Q: The target is an antibiotic biosynthesis monooxygenase from Frankiaceae: MSVTVIVKFVVDPTMFGEAHRERAAEFAAVSSDGKAQGCLHHRFVAGEDHVLAVDEWESVEAFQNFFANQTEIPGLMQAAGVSAPPEVSVYQSLNSADSF
The starting binder is a nanobody, numbered sequentially along its chain: QVQLQESGGGLVQAGGSLRLSCAASGRTSGILDIGWFRQAPGTEREFVAAILWNTGYPYYADSVKGRFTISIDKAKNTVYLQMNSLKPEDTAVYYCAAQAFGGLGNLDKYWGQGTQVTVSS

Computed backbone of the complex, before any changes:
């Protein structure tokens, strides 16, 4: 069963957006690596004082293995203005007829 | 079910050094990161430093960059905070903190009981 994973980075969203554009190739390389390891969907969204990575993963285990061993995400996040480790939340899909 | 025990706090003069230790026990296999927060009287608890358990990648608050170094000895399940060039404003209770994956895969947060660091001028 796939899962939704929300990774919250406390950061100035404007600073993050600038780094996200300026380092697009590095972000793309990380997302490609995640896709190869079971990430089904990935995007960043901005809040007022944070950015979320909103992902879908094949399993919790695939996400945990990728994220705990990723060597490039911390450096990219620090360059984007993130100074502390992120928060992670995992959600299971609700069974509903209105999903698409 | 991660237990954290701090040690190494104490009294030191400004400009001096201290090394804090945090021993982790229990279900340590799920730890993502471990590090330190601090709280001075009348303030909110603030992030100091953390290290990724598996890769050794460190994070530092701006206020301590260049003065503090975090390191890990995974064979001993112990994280160290080397605090150099200490200032009176570093005076606080230092809490070891860890994030570890829980049963649904969320990160749960675990805290030690704290160790006092006092920097006198």
């Amino acid at each position: 069963m796939s899962v939704t994973v929300i990774v919250k980075f406390v950061v100035d969203p404007t600073m993050f957006g600038e780094a996200h554009r300026e380092r697009a190739a590095e972000f793309a390389a990380v997302s490609s690596d995640g896709k190869a390891q079971g990430c089904l969907h990935h995007r960043f969204v901005a809040g007022e004082d944070h950015v979320l990575a909103v992902d879908e993963w094949e399993s919790v285990e695939a996400f945990q293995n990728f994220f705990a061993n990723q060597t490039e995400i911390p450096g990219l996040m620090q360059a984007a203005g993130v100074s502390a480790p992120p928060e992670v939340s995992v959600y299971q899909s609700l069974n509903s007829a209105d999903s698409f | 079910q991660v237990q954290l025990q701090e040690s190494g706090g104490g009294l030191v003069q400004a400009g001096g050094s201290l090394r804090l230790s945090c021993a982790a026990s229990g279900r340590t296999s799920g730890i993502l990161d471990i590090g330190w927060f601090r709280q001075a009287p009348g303030t909110e608890r603030e992030f100091v430093a953390a290290i990724l358990w598996n890769t050794g990648y460190p994070y530092y608050a701006d206020s301590v960059k260049g003065r503090f170094t975090i390191s890990i000895d995974k064979a001993k399940n112990t994280v160290y905070l080397q605090m150099n060039s200490l200032k009176p404003e570093d005076t606080a209770v230092y809490y070891c903190a860890a994030q570890a994956f829980g049963g649904l895969g969320n990160l749960d947060k675990y805290w030690g009981q704290g160790t006092q660091v006092t920097v006198s001028s």

A: Every structure and effect here comes from computing and comparing predicted complexes, not from measurement.

Q: Does N54V push the binder's affinity up or down?

A: Neither, the prediction suggests, so the starting design remains the reference. In the binder's CDR2, Asn54 hydrogen-bonds to target Asn69, whereas valine rests against target Ala68. The hydrogen bond appears replaceable by a small nonpolar contact.

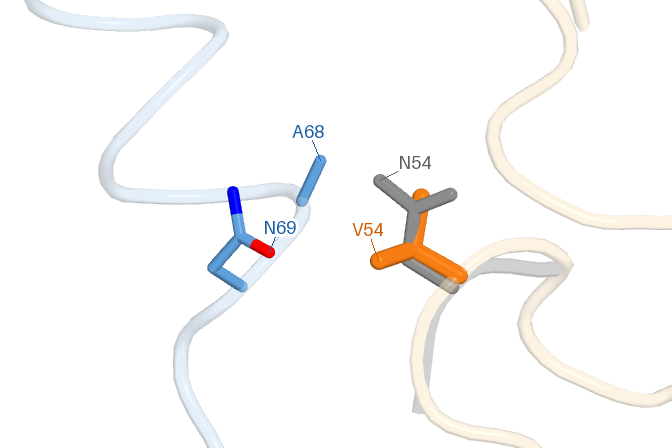
N54V is shown with the old side chain in gray, the new one in orange, and target Ala68 and Asn69 in blue. Throughout, dashed lines are the polar contacts of just the one model drawn; the text follows the consensus of the predictions, so the two can differ.

Q: Is Y59W bad news for binding?

A: It is predicted to be neither good nor bad, and the reference stays. Binder Tyr59 lies against target Pro74, Gln78, Ser83, Ala84 and Pro85. Tryptophan keeps these and reaches Val82 and Pro86, but binder Tyr57 loses its hydrogen bond to target Gln78. The gain and loss may cancel.

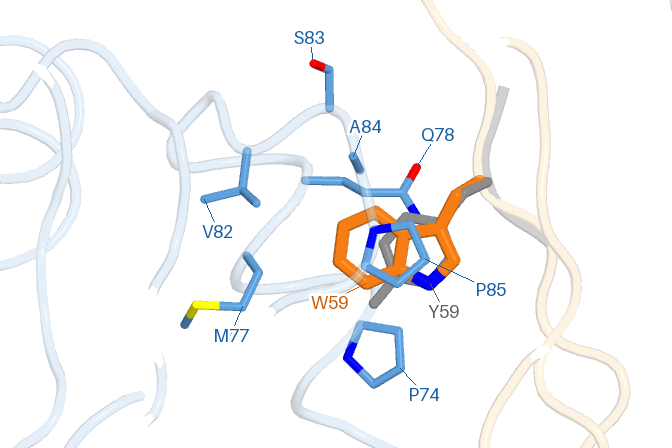
Y59W is shown with target Pro74, Gln78 and Val82 through Pro85.

Q: How would binding shift if the binder took on N54D and Y59L?

A: It is predicted to weaken, so neither is kept. Binder Asp54 only grazes target Ala68 and Asn69, without the hydrogen bond. Of the tyrosine's partners, Leu59 retains just target Pro74, and binder Ala50 also leaves target Pro85. Reduced aromatic coverage is a plausible cause, though the mutations cannot be separated.

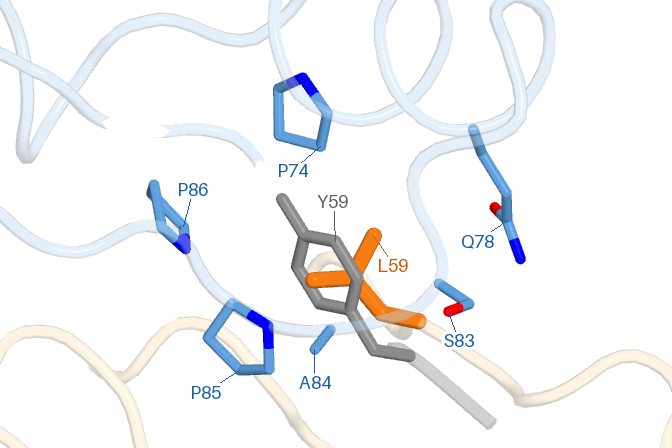
Y59L is shown with target Pro74, Gln78 and Ser83 through Pro86.

Q: After D33Y, how well does this binder bind?

A: About as well as before, by prediction, so the reference is unchanged. Asp33 in CDR1 touches target Pro85, and tyrosine extends that contact to Pro86. Aromatic rings often sit well on prolines, but here the added surface brings no evident benefit.

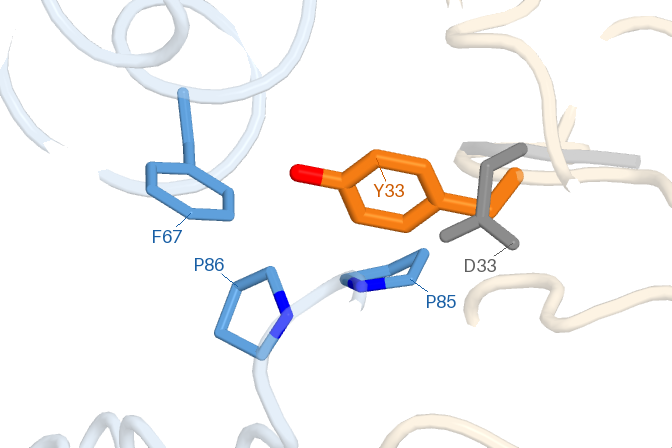
D33Y is shown with target Phe67, Pro85 and Pro86.

Q: Relative to the reference, would G102P with L107I raise or lower binding?

A: It is expected to raise it, and this variant becomes the reference. In CDR3, neither glycine nor proline at 102 holds a steady target contact. Leu107 meets target Val88 through packing and a backbone hydrogen bond; isoleucine lacks that bond here but touches both Val88 and Val90. Binder Gln99 gains a bond to the target's Val88 backbone, and binder Phe101 reaches target Val60. Proline may stiffen the loop while isoleucine fits the nonpolar strand, but their shares are unknown.

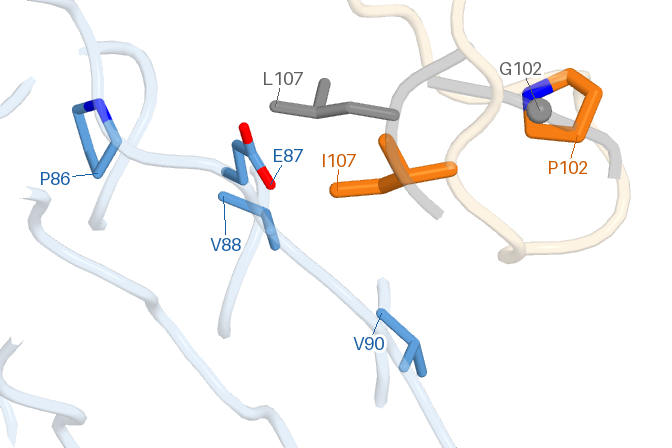
L107I and G102P are shown with target Pro86, Glu87, Val88 and Val90.

Q: Is binding lost with L32M and F101W?

A: No, a gain is predicted, and both mutations join the reference. Binder residue 32 moves from target Phe67 and Ala68 to Val88. Trp101 takes over that helical patch, keeping target Gln64 but giving up Val60 and Phe63. Binder Pro102 now meets target Val88, and binder Leu104 meets target Tyr91 and Gln92, although Gln99 loses its new bond. The two mutations may complement each other by redistributing nonpolar packing.

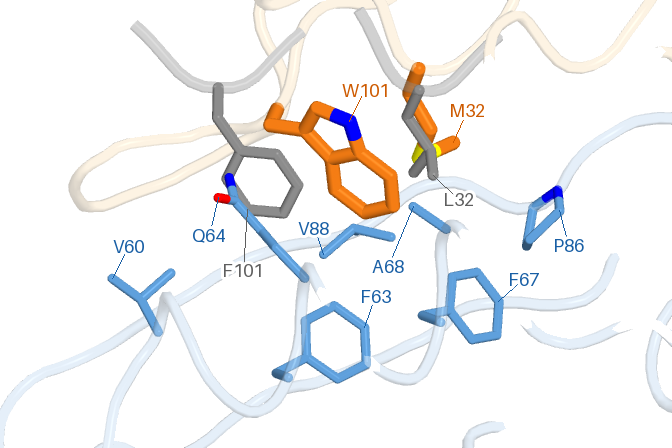
F101W and L32M are shown with target Val60, Phe63, Gln64, Phe67, Ala68 and Val88.

Q: Which way does K109T push affinity?

A: Down, in the prediction, so the lysine stays. Binder Lys109 forms a salt bridge with target Glu87, while the short, neutral threonine makes no lasting contact. Binder Trp101 also slips off target Phe67 and Ala68. The charge pair probably helps hold CDR3 in place.

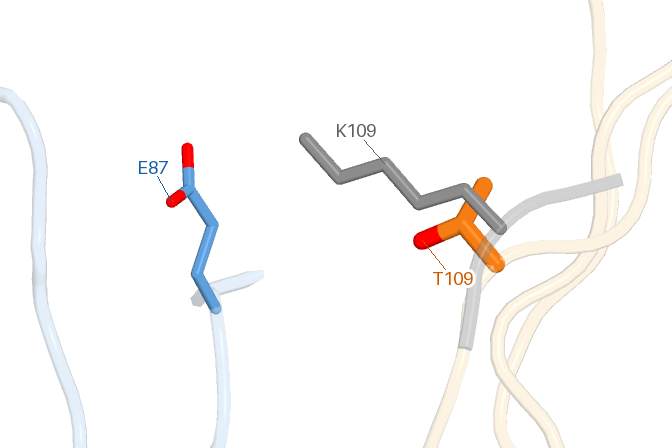
K109T is shown with target Glu87.

Q: Are A50P and N54P bad news for binding?

A: Yes, the predicted loss is large, and both are dropped. Binder residue 50 still touches target Pro85, and residue 54 keeps target Ala68 but loses its bond to Asn69. Binder Phe47 leaves target Ala84 and Pro85, and the backbone of binder Pro58 releases target Gln78. Either proline could be distorting CDR2 and its surroundings.

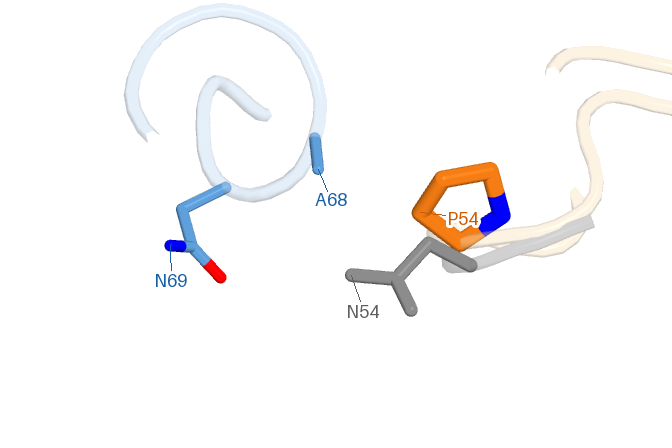
N54P is shown with target Ala68 and Asn69.

Q: How would binding shift with M32L and Y57S?

A: It is expected to weaken greatly, so the reference stands. Binder Tyr57 covers target Pro74, Gly75 and Gln78, whereas serine reaches only Pro74. Binder Leu32 returns from target Val88 to Phe67 and Ala68, binder Trp101 loses that patch, and the nanobody shifts position. Both the missing ring and competition for the patch may contribute.

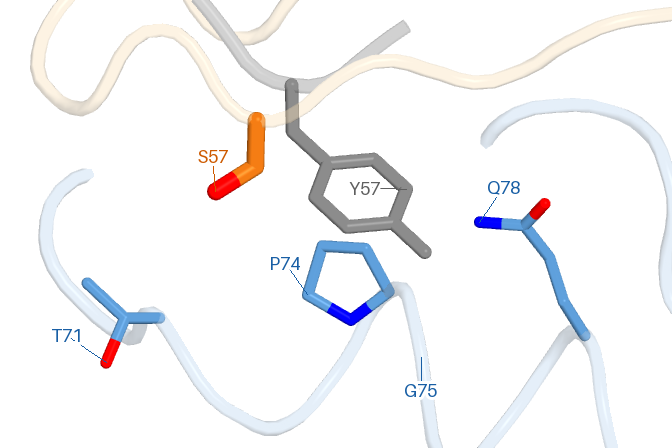
Y57S is shown with target Thr71, Pro74, Gly75 and Gln78.

Q: How well does the binder bind after N54Q and G103F?

A: Predicted binding is about the same, and neither is carried forward. Binder Gln54 preserves the asparagine's contacts with target Ala68 and Asn69. Binder Gly103 only brushes target Val90, while phenylalanine settles on Val60. Any benefit may be offset as binder Asn106 loses its hydrogen bond to target Tyr91.

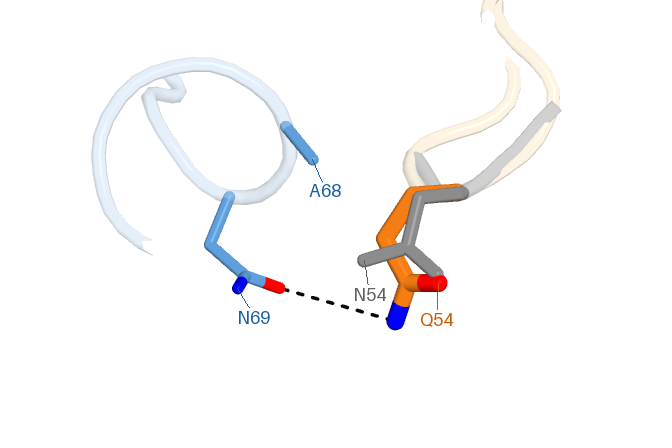
N54Q is shown with target Ala68 and Asn69.

Q: Would D33R with G105I raise or lower binding against the reference?

A: Lower it sharply, by prediction, so both are discarded. In the reference, binder Asp33 touches target Pro85, and binder Gly105 pairs backbone to backbone with target Val90. The variant cannot be placed reliably, leaving its contacts unknown. Isoleucine might disrupt a backbone shape that needs glycine, or arginine might be too long for its site.

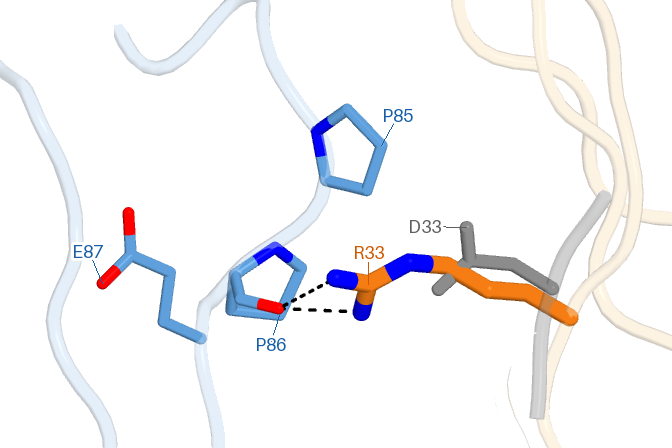
D33R is shown with target Pro85, Pro86 and Glu87.

Q: Is binding lost with L52W and N106L?

A: No, it is predicted to be preserved, and the reference stays. Binder Leu52 skims target Pro74, while tryptophan contacts Phe67, Ala68 and Pro86 and bonds to the Ala68 backbone. Leucine, however, cannot make the hydrogen bonds from binder Asn106 to target Ser89 and Tyr91. A gain in one loop may mask a loss in the other.

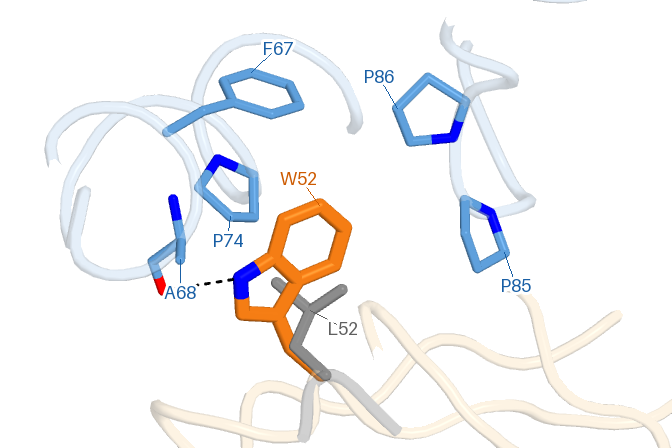
L52W is shown with target Phe67, Ala68, Pro74, Pro85 and Pro86.

Q: Does T55R move affinity up or down?

A: Predicted affinity goes down, so threonine stays. Binder Thr55 rests on target Asn69; arginine instead bonds to the target's Gln70 backbone and lies along Thr71 and Pro74. Binder Asn54 loses touch with target Ala68, but the contacts do not clearly explain the decline.

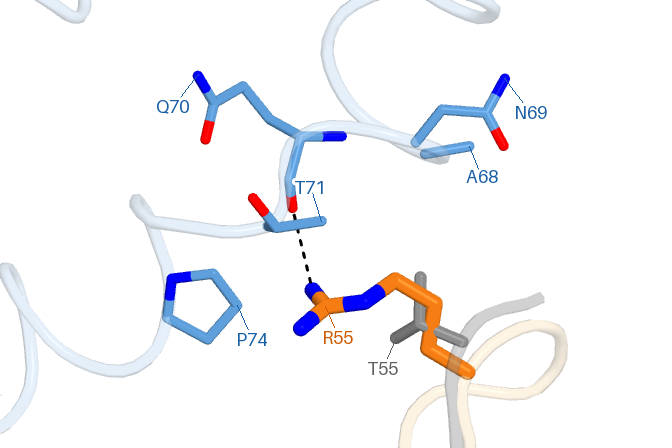
T55R is shown with target Ala68 through Thr71, and Pro74.

Q: Is Y59I with W101T bad news for the binder?

A: Yes, computed binding is far weaker, and neither is kept. Binder Ile59 holds target Ala84 and Pro85 but loses Gln78 and Ser83. Binder Thr101 hydrogen-bonds to target Gln64 but abandons Phe67 and Ala68. Binder Tyr57 and Pro58 also release target Gln78. Shrinking both aromatics probably removes too much packing.

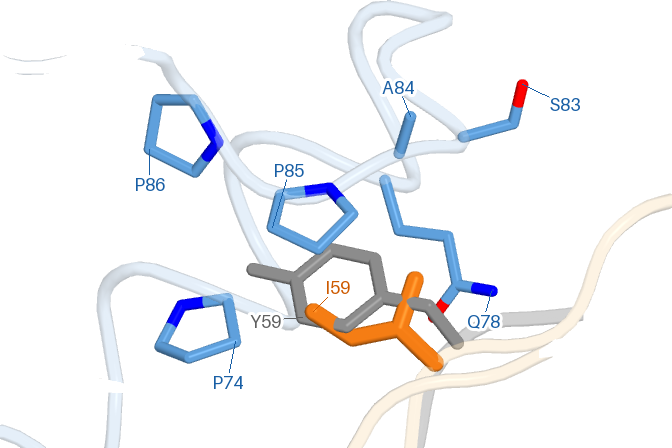
Y59I is shown with target Pro74, Gln78 and Ser83 through Pro86.

Q: How would binding change if the binder took on Y59T and P102Y?

A: It is predicted to fall steeply, leaving the reference in place. There, binder Tyr59 spans target Gln78 and Ser83 through Pro85, and binder Pro102 sits on target Val88. No dependable arrangement emerges for the variant, so lost aromatic packing and a reshaped CDR3 are only possible explanations.

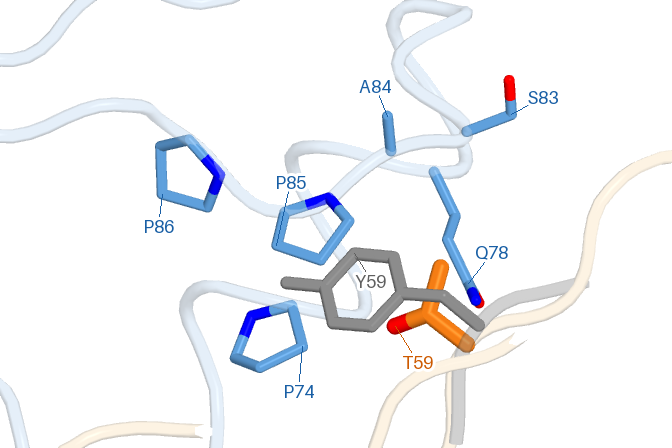
Y59T is shown with target Pro74, Gln78 and Ser83 through Pro86.

Q: After D33S, how well does the nanobody bind?

A: Less well, in the prediction, so aspartate stays. Serine keeps the contact with target Pro85, but CDR3 rearranges. Binder Asn106 loses its bond to target Ser89, and binder Ile107 loses the packing and backbone bond it has with target Val88 in the current reference. Residue 33 may support CDR3 indirectly, perhaps through size, since tyrosine is tolerated in the starting design.

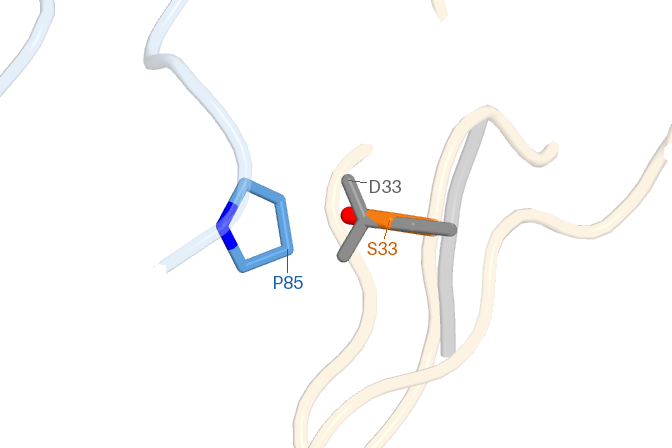
D33S is shown with target Pro85.

Q: Relative to the reference, would A50R and Y57D raise or lower binding?

A: They are expected to lower it greatly, and both are set aside. Binder Ala50 fits against target Pro85, and binder Tyr57 against target Pro74, Gly75 and Gln78. The variant has no trustworthy placement to inspect, but charged side chains plausibly suit these largely nonpolar contacts poorly.

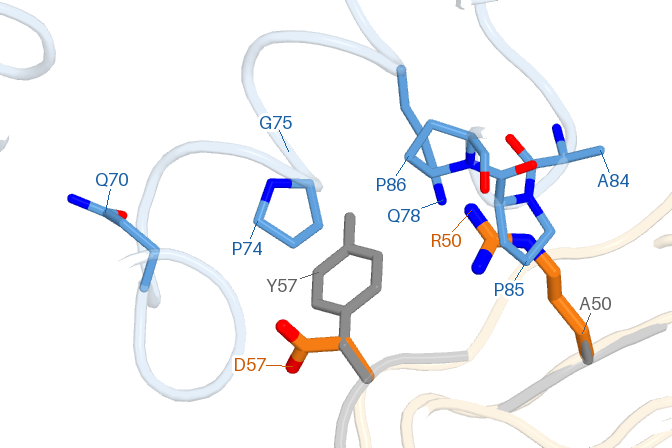
Y57D and A50R are laid onto the earlier design's pose, with target Pro74, Gly75, Gln78 and Ala84 through Pro86.

Q: Is binding lost with G103R?

A: No, predicted binding improves, and this variant becomes the reference. Where binder Gly103 hardly reaches target Val90, arginine forms a salt bridge with target Glu61. Binder Leu52 also settles on target Pro74, and binder Pro102 on target Val90. Those packing gains appear in the Phe103 variant too, without improvement, which points to the charge pair as the likely cause.

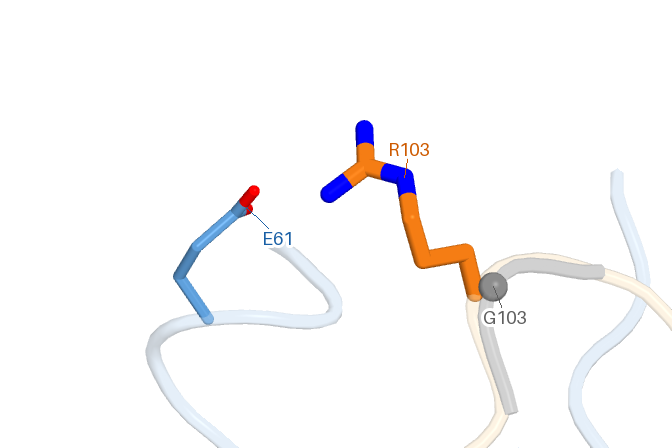
G103R is shown with target Glu61.

Q: Does T55Y push affinity up or down?

A: Neither way, by prediction, so the reference keeps threonine. Tyrosine trades the contact with target Asn69 for packing on Thr71 and a bond to the Gln70 backbone. Binder Asn54 leaves target Ala68, and binder Asn106 loses its bond to target Tyr91, so the changes may balance.

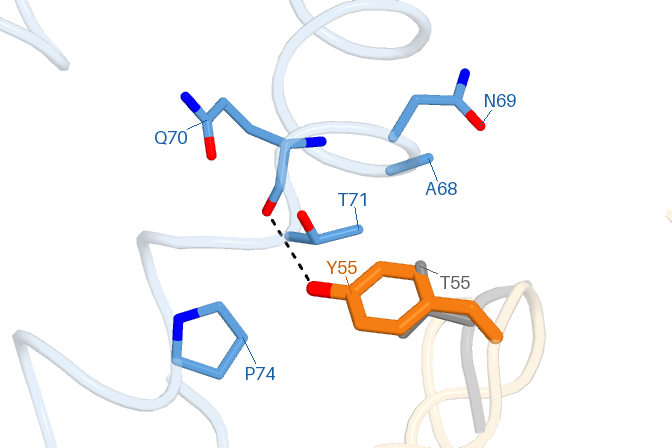
T55Y is shown with target Ala68 through Thr71, and Pro74.

Q: Which design comes out best overall?

A: The one carrying L32M, F101W, G102P, G103R and L107I. It is predicted to bind far better than the starting design, with a confidently modelled interface.
Its sequence is: QVQLQESGGGLVQAGGSLRLSCAASGRTSGIMDIGWFRQAPGTEREFVAAILWNTGYPYYADSVKGRFTISIDKAKNTVYLQMNSLKPEDTAVYYCAAQAWPRLGNIDKYWGQGTQVTVSS

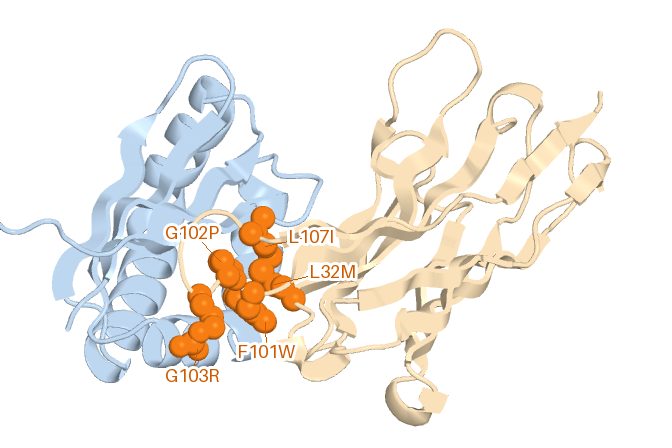
The whole final complex is shown with the target in pale blue, the binder in pale orange, and side chains that differ from the start as orange spheres.

Q: What does this target want from a binder?

A: The predictions favor a CDR3 that runs along the target strand from Glu87 to Tyr91. Binder Gly105 and Ile107 supply backbone hydrogen bonds, Asn106 adds polar contacts, and Met32, Pro102, Leu104 and Ile107 provide nonpolar packing. The clearest single-mutation evidence supports positive side chains at binder 103 and 109, facing target Glu61 and Glu87 respectively.

They also favor large aromatics: binder Trp101 on the target helix around Phe67, Tyr57 on target Pro74 through Gln78, and tyrosine or tryptophan at 59 over target Ser83 through Pro85, with binder Phe47 and a small Ala50 alongside. Much of that evidence comes from paired mutations, so individual credit is uncertain.

Binder position 54 accepts valine or glutamine, and positions 33 and 55 accept tyrosine, without predicted gain. The changes to avoid are serine at 33, arginine at 55 and threonine at 109, along with combinations that shrink the aromatics, put prolines at 50 and 54, place charges at 50 and 57, or pair Arg33 with Ile105.